Biochemist: Our target is MOB kinase activator 1A, an adaptor in Hippo signalling. Its sequence: MSFLFSSCSSKTFKLKKNIPEGSHQYELLKHAEATLGSENLRQAVMLPEGEDLNEWIAVNTVDFFNQINMLYGTITEFCTEASCPVMSAGPRYEYHWADGTNIKKPIKCSAPKYIDYLMTWVQDQLDDETLFPSKIGVPFPKNFMSVAKTILKRLFRVYGHIYHQHFDSVMQLQEEAHLNTSFKHFIFFDQEFNLIDRCELAPLQELIETFGSKDR

The starting 90-residue minibinder: MRLREFRVLLKELNEADDEEMIRIIREFADFIRSISGKSSEEYERVLSALDEFVDELEESGEPISFSERLNMHFFAFFAVVLKLQSKSSQ

Here is the predicted structure of the unmutated complex.
């Protein structure tokens, strides 16, 4: 019998249960579950006192890129030209690739090709020392926030595709807790700093509302 | 300043093979220990468990799975962030 999708109302991170008790990995999982509850995620996204906002946005942008890269990596065998001939987040949302510089006319392409374009483009932004300086004391560019917002809205599209087109595969691999925790973290971060226009979030709006609302 | 060093480590983590990932995770543990202020016994126990887990992975020589990478990544990132939040609130 396959495991059913569990309620997400009380937990944001659920580790695999087949790890032997007494192992160091079991202790890590136990502490991770205790640490990553919703109230801790809300705290985790807040700007720490005395820290630079641009640096905080940059740190979290790199972190989300890493998480999404690993999450998509777990399901790449299921995301093929045959299964996903166009990039979509369900039947109502289809994406065509353009970066605005090298590829100005939108390209209709498969999901794996679109995501390769997208993740390669993000990596190039993160590697650009004029955008994400690594040397201490070098300031961010004046347009840094605009760059970060563009990265995050594009990364959101990968979550949209995975949830709509590959959630059954995620459940088969028992990675749904990782995916849900990652996305909840991403959305709480967006909400804390108002980074992504609400219209961009439409493909996952119902899930976002399920994970929590600041209007209560 | 410390945030920029943390960002550089996170970027290295994404490009890391198994040996580099083990090194970087140990650097996260060292970074957490270097953050001054009050340290909870809970964090010290967790850091010790992380060290032992990484030692076991290294001794086994087995490839690190994506799931293991995600676990280590989530834990290391959130432990650093929550310790930074705890320090700034004090």
């Amino acid at each position: 019998m396959s495991f059913l999708f569990s309620s997400c109302s009380s937990k944001t991170f659920k580790l695999k249960k087949n790890i032997p008790e007494g192992s160091h990995q079991y202790e890590l999982l136990k502490h991770a579950e205790a640490t990553l509850g919703s109230e801790n995620l809300r705290q985790a996204v807040m700007l720490p006192e005395g820290e630079d906002l641009n640096e905080w946005i940059a740190v979290n942008t790199v972190d989300f890129f890493n998480q999404i890269n690993m999450l998509y990596g777990t399901i790449t065998e299921f995301c093929t030209e045959a299964s996903c001939p166009v990039m979509s987040a369900g039947p109502r949302y289809e994406y065509h690739w353009a970066d605005g510089t090298n590829i100005k006319k939108p390209i209709k392409c498969s999901a794996p090709k679109y995501i390769d374009y997208l993740m390669t483009w993000v990596q190039d932004q993160l590697d650009d020392e004029t955008l994400f300086p690594s040397k201490i004391g070098v300031p961010f560019p004046k347009n840094f926030m605009s760059v970060a917002k563009t990265i995050l809205k594009r990364l959101f599209r990968v979550y949209g595709h995975i949830y709509h087109q590959h959630f059954d595969s995620v459940m088969q691999l028992q990675e749904e807790a990782h995916l849900n925790t990652s996305f909840k973290h991403f959305i709480f971060f967006d909400q804390e700093f108002n980074l992504i226009d609400r219209c961009e979030l439409a493909p996952l709006q119902e899930l976002i509302e399920t994970f929590g609302s600041k209007d209560r | 300043m410390r945030l920029r060093e943390f960002r550089v480590l996170l970027k290295e983590l994404n490009e890391a093979d198994d040996e580099e990932m083990i090194r970087i995770i140990r650097e996260f543990a060292d970074f957490i220990r270097s953050i001054s202020g009050k340290s909870s016994e809970e964090y010290e126990r967790v850091l010790s468990a992380l060290d032992e887990f990484v030692d076991e992975l290294e001794e086994s020589g087995e490839p690190i799975s994506f799931s293991e990478r995600l676990n280590m990544h989530f834990f290391a990132f959130f432990a650093v962030v929550l310790k930074l939040q705890s320090k700034s609130s004090q």

Where does it sit?

Structural biologist: Across a mostly helical surface that includes target Leu28, Val59, Met70 and His178, and loops around Pro48 and Pro133. All structures and binding outcomes here are computed predictions, not measurements.

Biochemist: The first design swaps binder lysine 11 to aspartate, asparagine 71 to methionine, histidine 73 to glutamine and glutamine 85 to asparagine. The originals touch target Asp127, His178, Asp63 and Gln43, respectively. Any binding penalty?

Structural biologist: None predicted, and no bonus, so the start remains the running best. Position 11 loses its salt bridge and 85 its hydrogen bonds. Methionine's packing against target Leu28 and Leu29, and glutamine's bond to Asn66, may compensate.

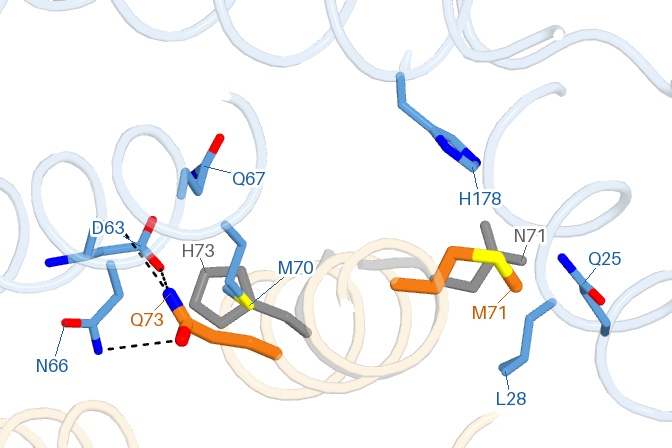
Histidine 73 to glutamine and asparagine 71 to methionine, old side chains gray and new orange, with target residues including Asp63 and His178 in blue. In every panel, a dashed line is a polar contact in that particular model; a bond that most other predictions lack is treated as absent in the text.

Biochemist: Next, glutamate 5 to glutamine, asparagine 14 to tyrosine, phenylalanine 74 to leucine and phenylalanine 75 to tyrosine. The first grazes target Ile136; the others contact Asn69, Leu36 and Leu28, respectively. Which way does binding move?

Structural biologist: Neither way, as modelled. Position 14 loses its hydrogen bonds and 74 keeps only target Gln67, while 5 and 75 retain their neighbours. Why those losses are tolerated is unclear.

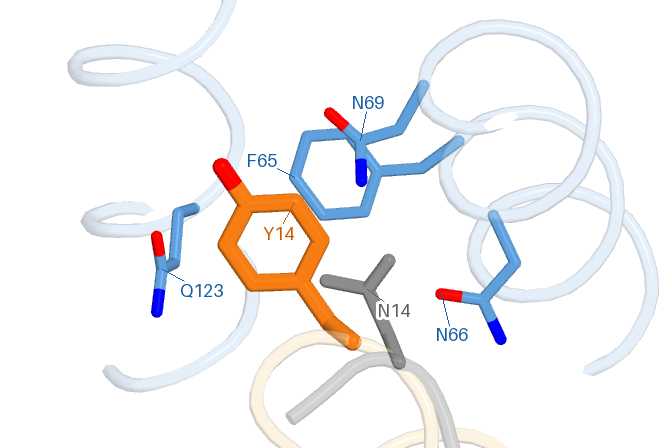
Asparagine 14 to tyrosine, beside target Phe65, Asn69 and Gln123.

Biochemist: Take phenylalanine 75 to alanine, removing a ring that rests against target Leu28 and Ala32. Tighter or looser than the running best?

Structural biologist: Tighter, by prediction, and this becomes the running best. Alanine only brushes target Leu28, while binder Arg4 gains a hydrogen bond to target Pro133's backbone. Less bulk may let the binder settle better.

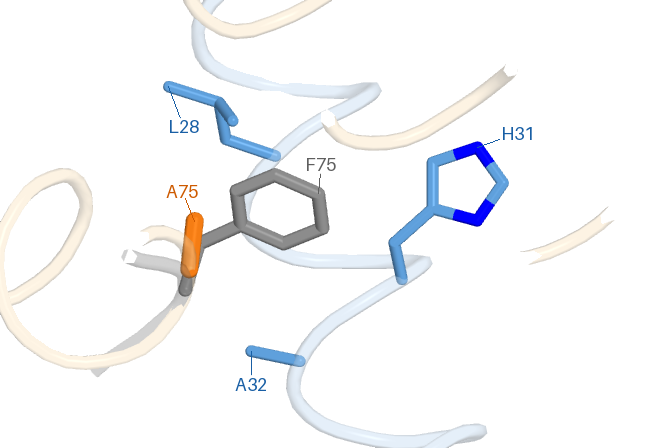
Phenylalanine 75 to alanine, near target Leu28, His31 and Ala32.

Biochemist: How does glutamine 85 to histidine rank? The glutamine hydrogen-bonds to the target backbone at Gln43 and Met46.

Structural biologist: Level with the running best in predicted binding. Histidine preserves both bonds, apparently doing the same job.

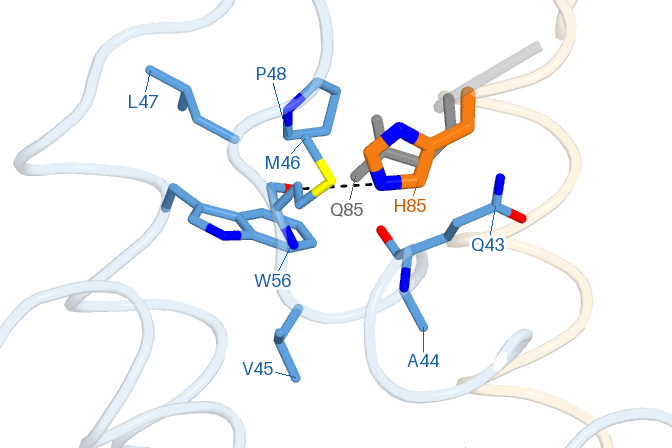
Glutamine 85 to histidine, with target Gln43, Met46 and Pro48.

Biochemist: True or false: alanine 49 to methionine, at a contact with target Leu28, loosens binding.

Structural biologist: False; computed binding is roughly equal. Methionine also reaches target Glu27 and His31, but hydrogen bonds rearrange elsewhere, possibly cancelling any benefit.

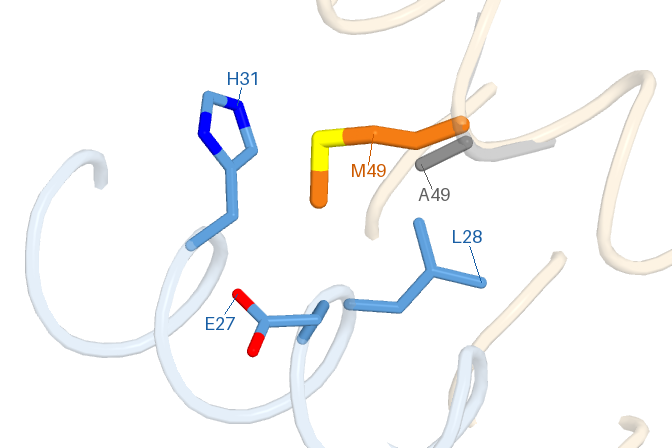
Alanine 49 to methionine, beside target Glu27, Leu28 and His31.

Biochemist: Is glutamate 56 to methionine favourable or unfavourable? The glutamate lies against target His24.

Structural biologist: Neither; the prediction looks neutral. Methionine meets the same histidine, suggesting that this contact needs no charge.

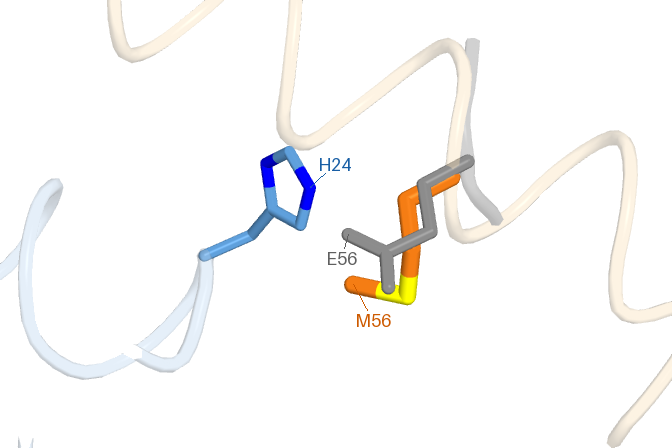
Glutamate 56 to methionine, next to target His24.

Biochemist: Any penalty from asparagine 14 to serine? The amide hydrogen-bonds to target Asn69 and Gln123.

Structural biologist: No cost is predicted, nor any gain. Serine still touches target Phe65 but loses both bonds, so they seem dispensable.

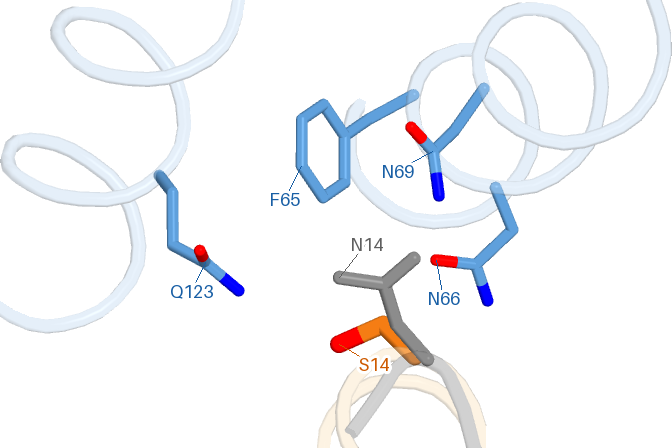
Asparagine 14 to serine, near target Phe65, Asn69 and Gln123.

Biochemist: Now asparagine 71 to methionine alone. The asparagine touches target Leu28 and hydrogen-bonds to His178. Does binding go up or down?

Structural biologist: Predicted binding stays put. Methionine nestles against target Gln25, Leu28 and Leu29, perhaps an even trade of a hydrogen bond for packing.

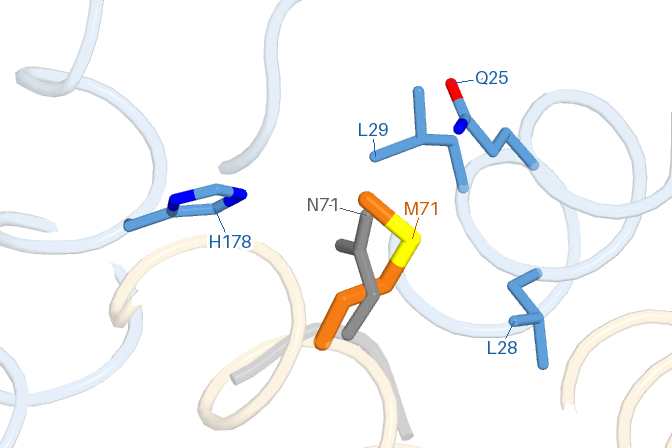
Asparagine 71 to methionine, among target Gln25, Leu28, Leu29 and His178.

Biochemist: Consider glutamate 15 to leucine, arginine 45 to glutamate, arginine 69 to methionine and phenylalanine 77 to valine. Beforehand, 15 sits near like-charged target Asp127, 45 grazes His31, 69 touches Met70, and 77 meets Asp63 and His185. Tighter or looser?

Structural biologist: Looser, as modelled. Methionine keeps target Met70, but valine makes no lasting contact. Losing the ring may leave a gap, though these four swaps cannot be separated.

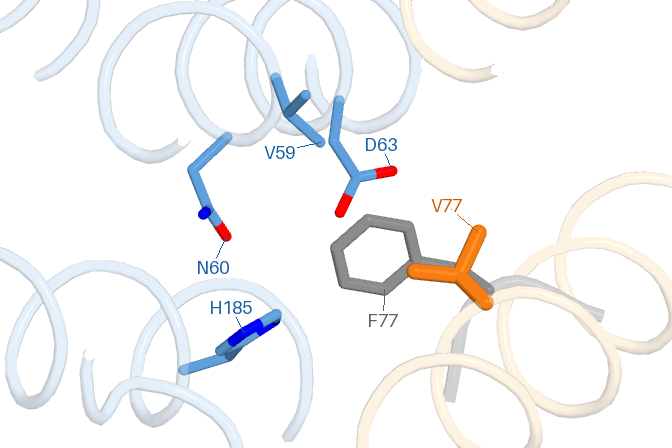
Phenylalanine 77 to valine, with target Val59, Asp63 and His185.

Biochemist: Where does phenylalanine 53 to glutamine rank? The ring lies against target His24, Gln25 and Leu28.

Structural biologist: Alongside the running best, by prediction. Glutamine gives up target Leu28 but hydrogen-bonds to Gln25's backbone, which may repay the loss.

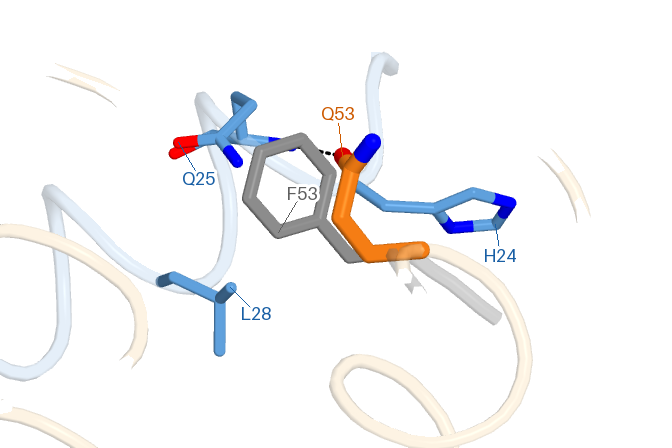
Phenylalanine 53 to glutamine, beside target His24, Gln25 and Leu28.

Biochemist: Combine leucine 10 to histidine, asparagine 14 to valine, glutamate 15 to leucine and glutamate 56 to asparagine. The originals neighbour target Asn66, Asn69, Asp127 and His24, respectively. True or false: this design binds less tightly.

Structural biologist: True; predicted binding is far weaker. Histidine adds a hydrogen bond to target Asp63, but valine keeps only Phe65, and positions 15 and 56 make little contact. Binder Arg4 and Arg7 each lose a bond to the target backbone. The first helix may fit less well, though no single swap can be blamed.

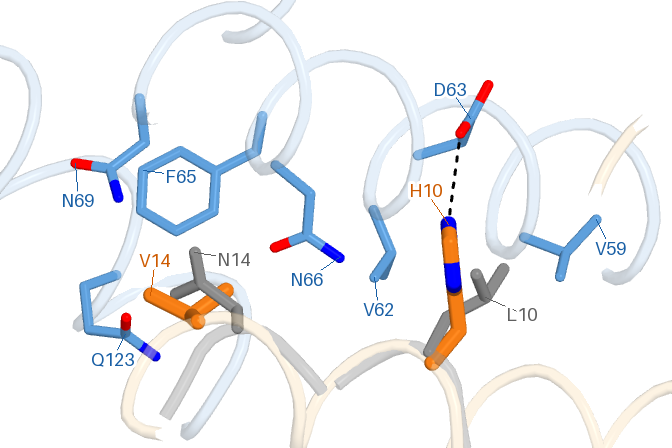
Asparagine 14 to valine and leucine 10 to histidine, near target Asp63, Phe65 and Asn66.

Biochemist: Is leucine 70 to glutamate favourable or unfavourable? The leucine contacts target Met70, Leu71 and His178.

Structural biologist: It computes as neutral. A new hydrogen bond to target His178 may balance reduced packing and repulsion from target Glu175.

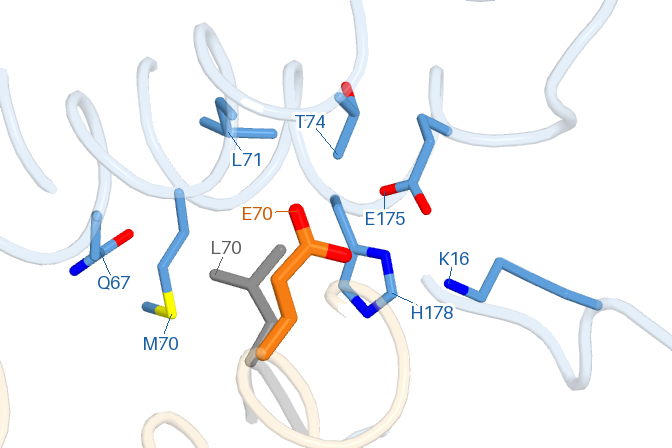
Leucine 70 to glutamate, with target Met70, Glu175 and His178.

Biochemist: Any penalty from arginine 7 to glutamine? The arginine forms a salt bridge with target Glu55 and bonds to the backbone of Phe132 and Pro133.

Structural biologist: No predicted penalty, and no bonus. Glutamine only skims those residues. Binder Arg4 and Leu10 gain packing, which might compensate.

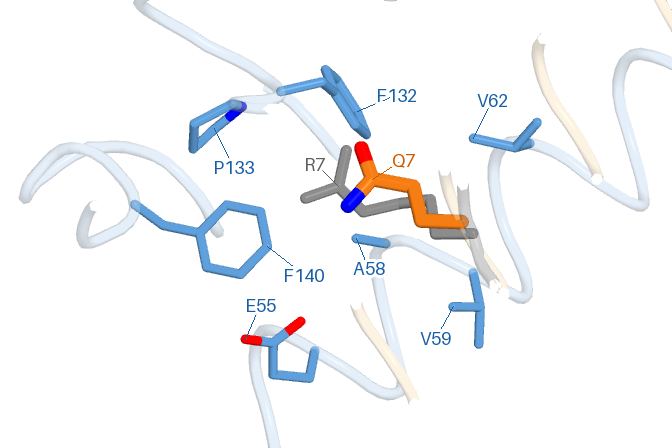
Arginine 7 to glutamine, near target Glu55, Phe132 and Pro133.

Biochemist: Now arginine 2 to asparagine, glutamate 56 to tyrosine, leucine 70 to tyrosine and glutamine 85 to histidine. The originals touch target Ile136, His24, Met70 and Gln43, respectively. Which way does binding move?

Structural biologist: Upward in the prediction, so all four join alanine 75 in the running best. Binder Tyr70 keeps leucine's packing and adds a hydrogen bond to target Gln67. Binder Tyr56 rests on target His24, position 85 retains its bonds, and position 2 largely lets go. The tyrosines plausibly help, offering broad rings with polar tips, but neither is tested alone.

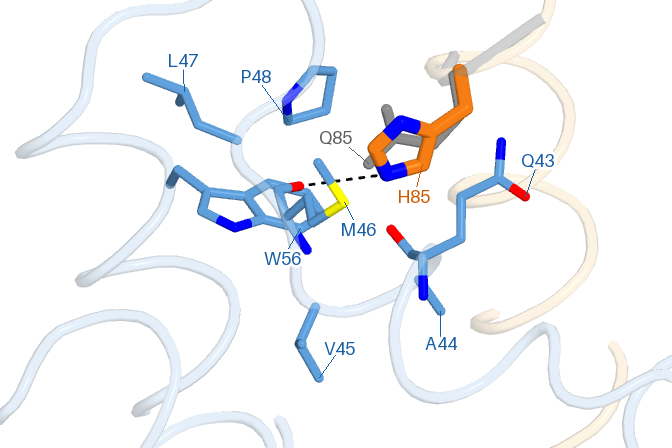
Glutamine 85 to histidine, beside target Gln43, Met46 and Pro48.

Biochemist: Tighter or looser with asparagine 71 to threonine? The asparagine now hydrogen-bonds to target Gln25 and His178.

Structural biologist: Neither; expected affinity is about the same. Threonine keeps the bond to target Gln25 and touches Leu28 and Leu29, again suggesting that the His178 bond is replaceable.

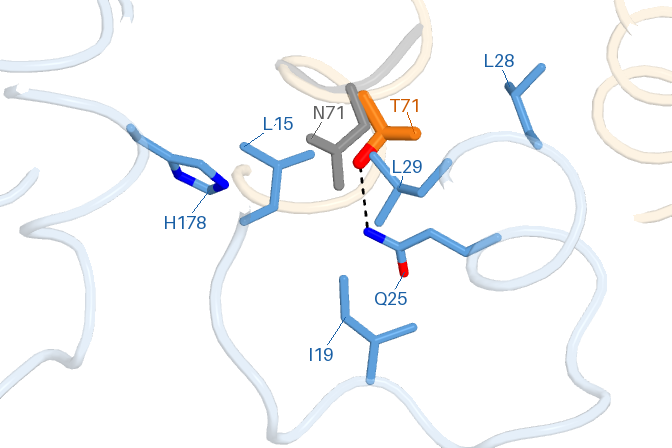
Asparagine 71 to threonine, among target Gln25, Leu28, Leu29 and His178.

Biochemist: Take arginine 7 to isoleucine, tyrosine 70 to serine, leucine 84 to tyrosine and serine 88 to histidine. The originals contact target Glu55, Gln67, Pro48 and Glu49, respectively. How does this design rank?

Structural biologist: Below the running best in predicted binding. Isoleucine loses arginine's polar contacts, and serine loses target Gln67 and Leu71, though it bonds to His178. Positions 84 and 88 touch target Glu51 and Glu49. Since glutamine is tolerated at 7, losing arginine is probably not the whole explanation.

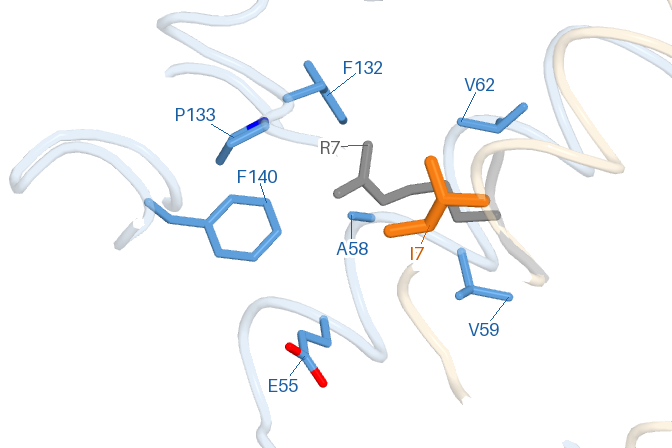
Arginine 7 to isoleucine, near target Glu55, Ala58 and Val59.

Biochemist: Which design is best overall?

Structural biologist: The one carrying Asn2, Tyr56, Tyr70, Ala75 and His85. It is predicted to bind better than the start, with a confidently modelled interface: MNLREFRVLLKELNEADDEEMIRIIREFADFIRSISGKSSEEYERVLSALDEFVDYLEESGEPISFSERYNMHFAAFFAVVLKLHSKSSQ

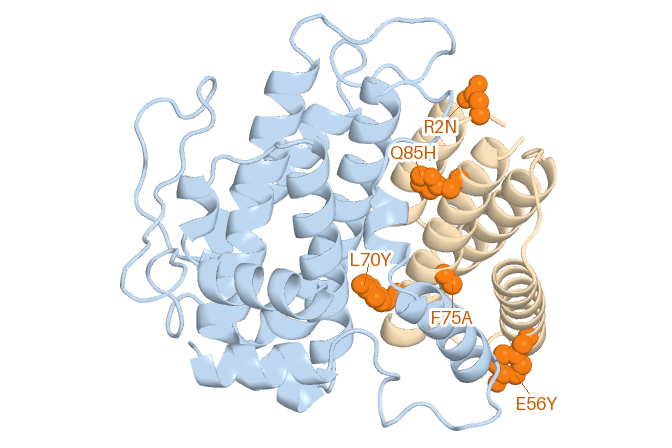
The final complex, target pale blue and binder pale orange, with side chains changed from the start as orange spheres.

Biochemist: So what does this target want?

Structural biologist: In the models, binder Leu3, Arg4, Arg7 and Lys11 supply packing and salt bridges around target Glu55, Val59 and Asp127, although Arg7 can give way to glutamine. The binder's fourth helix supplies hydrophobic Phe74, Phe77, Phe78 and Val81, with hydrogen bonds from His73 and from histidine or glutamine at 85.

The predictions favour a small side chain at binder position 75, the only gain traced to one swap, and tyrosines at 56 and 70 as part of a combination. Positions 49, 53 and 71 tolerate different chemistry. They argue against changing 10, 14, 15 and 56 together and, on evidence from grouped swaps only, against shrinking 77 or trimming 7 and 70 at once.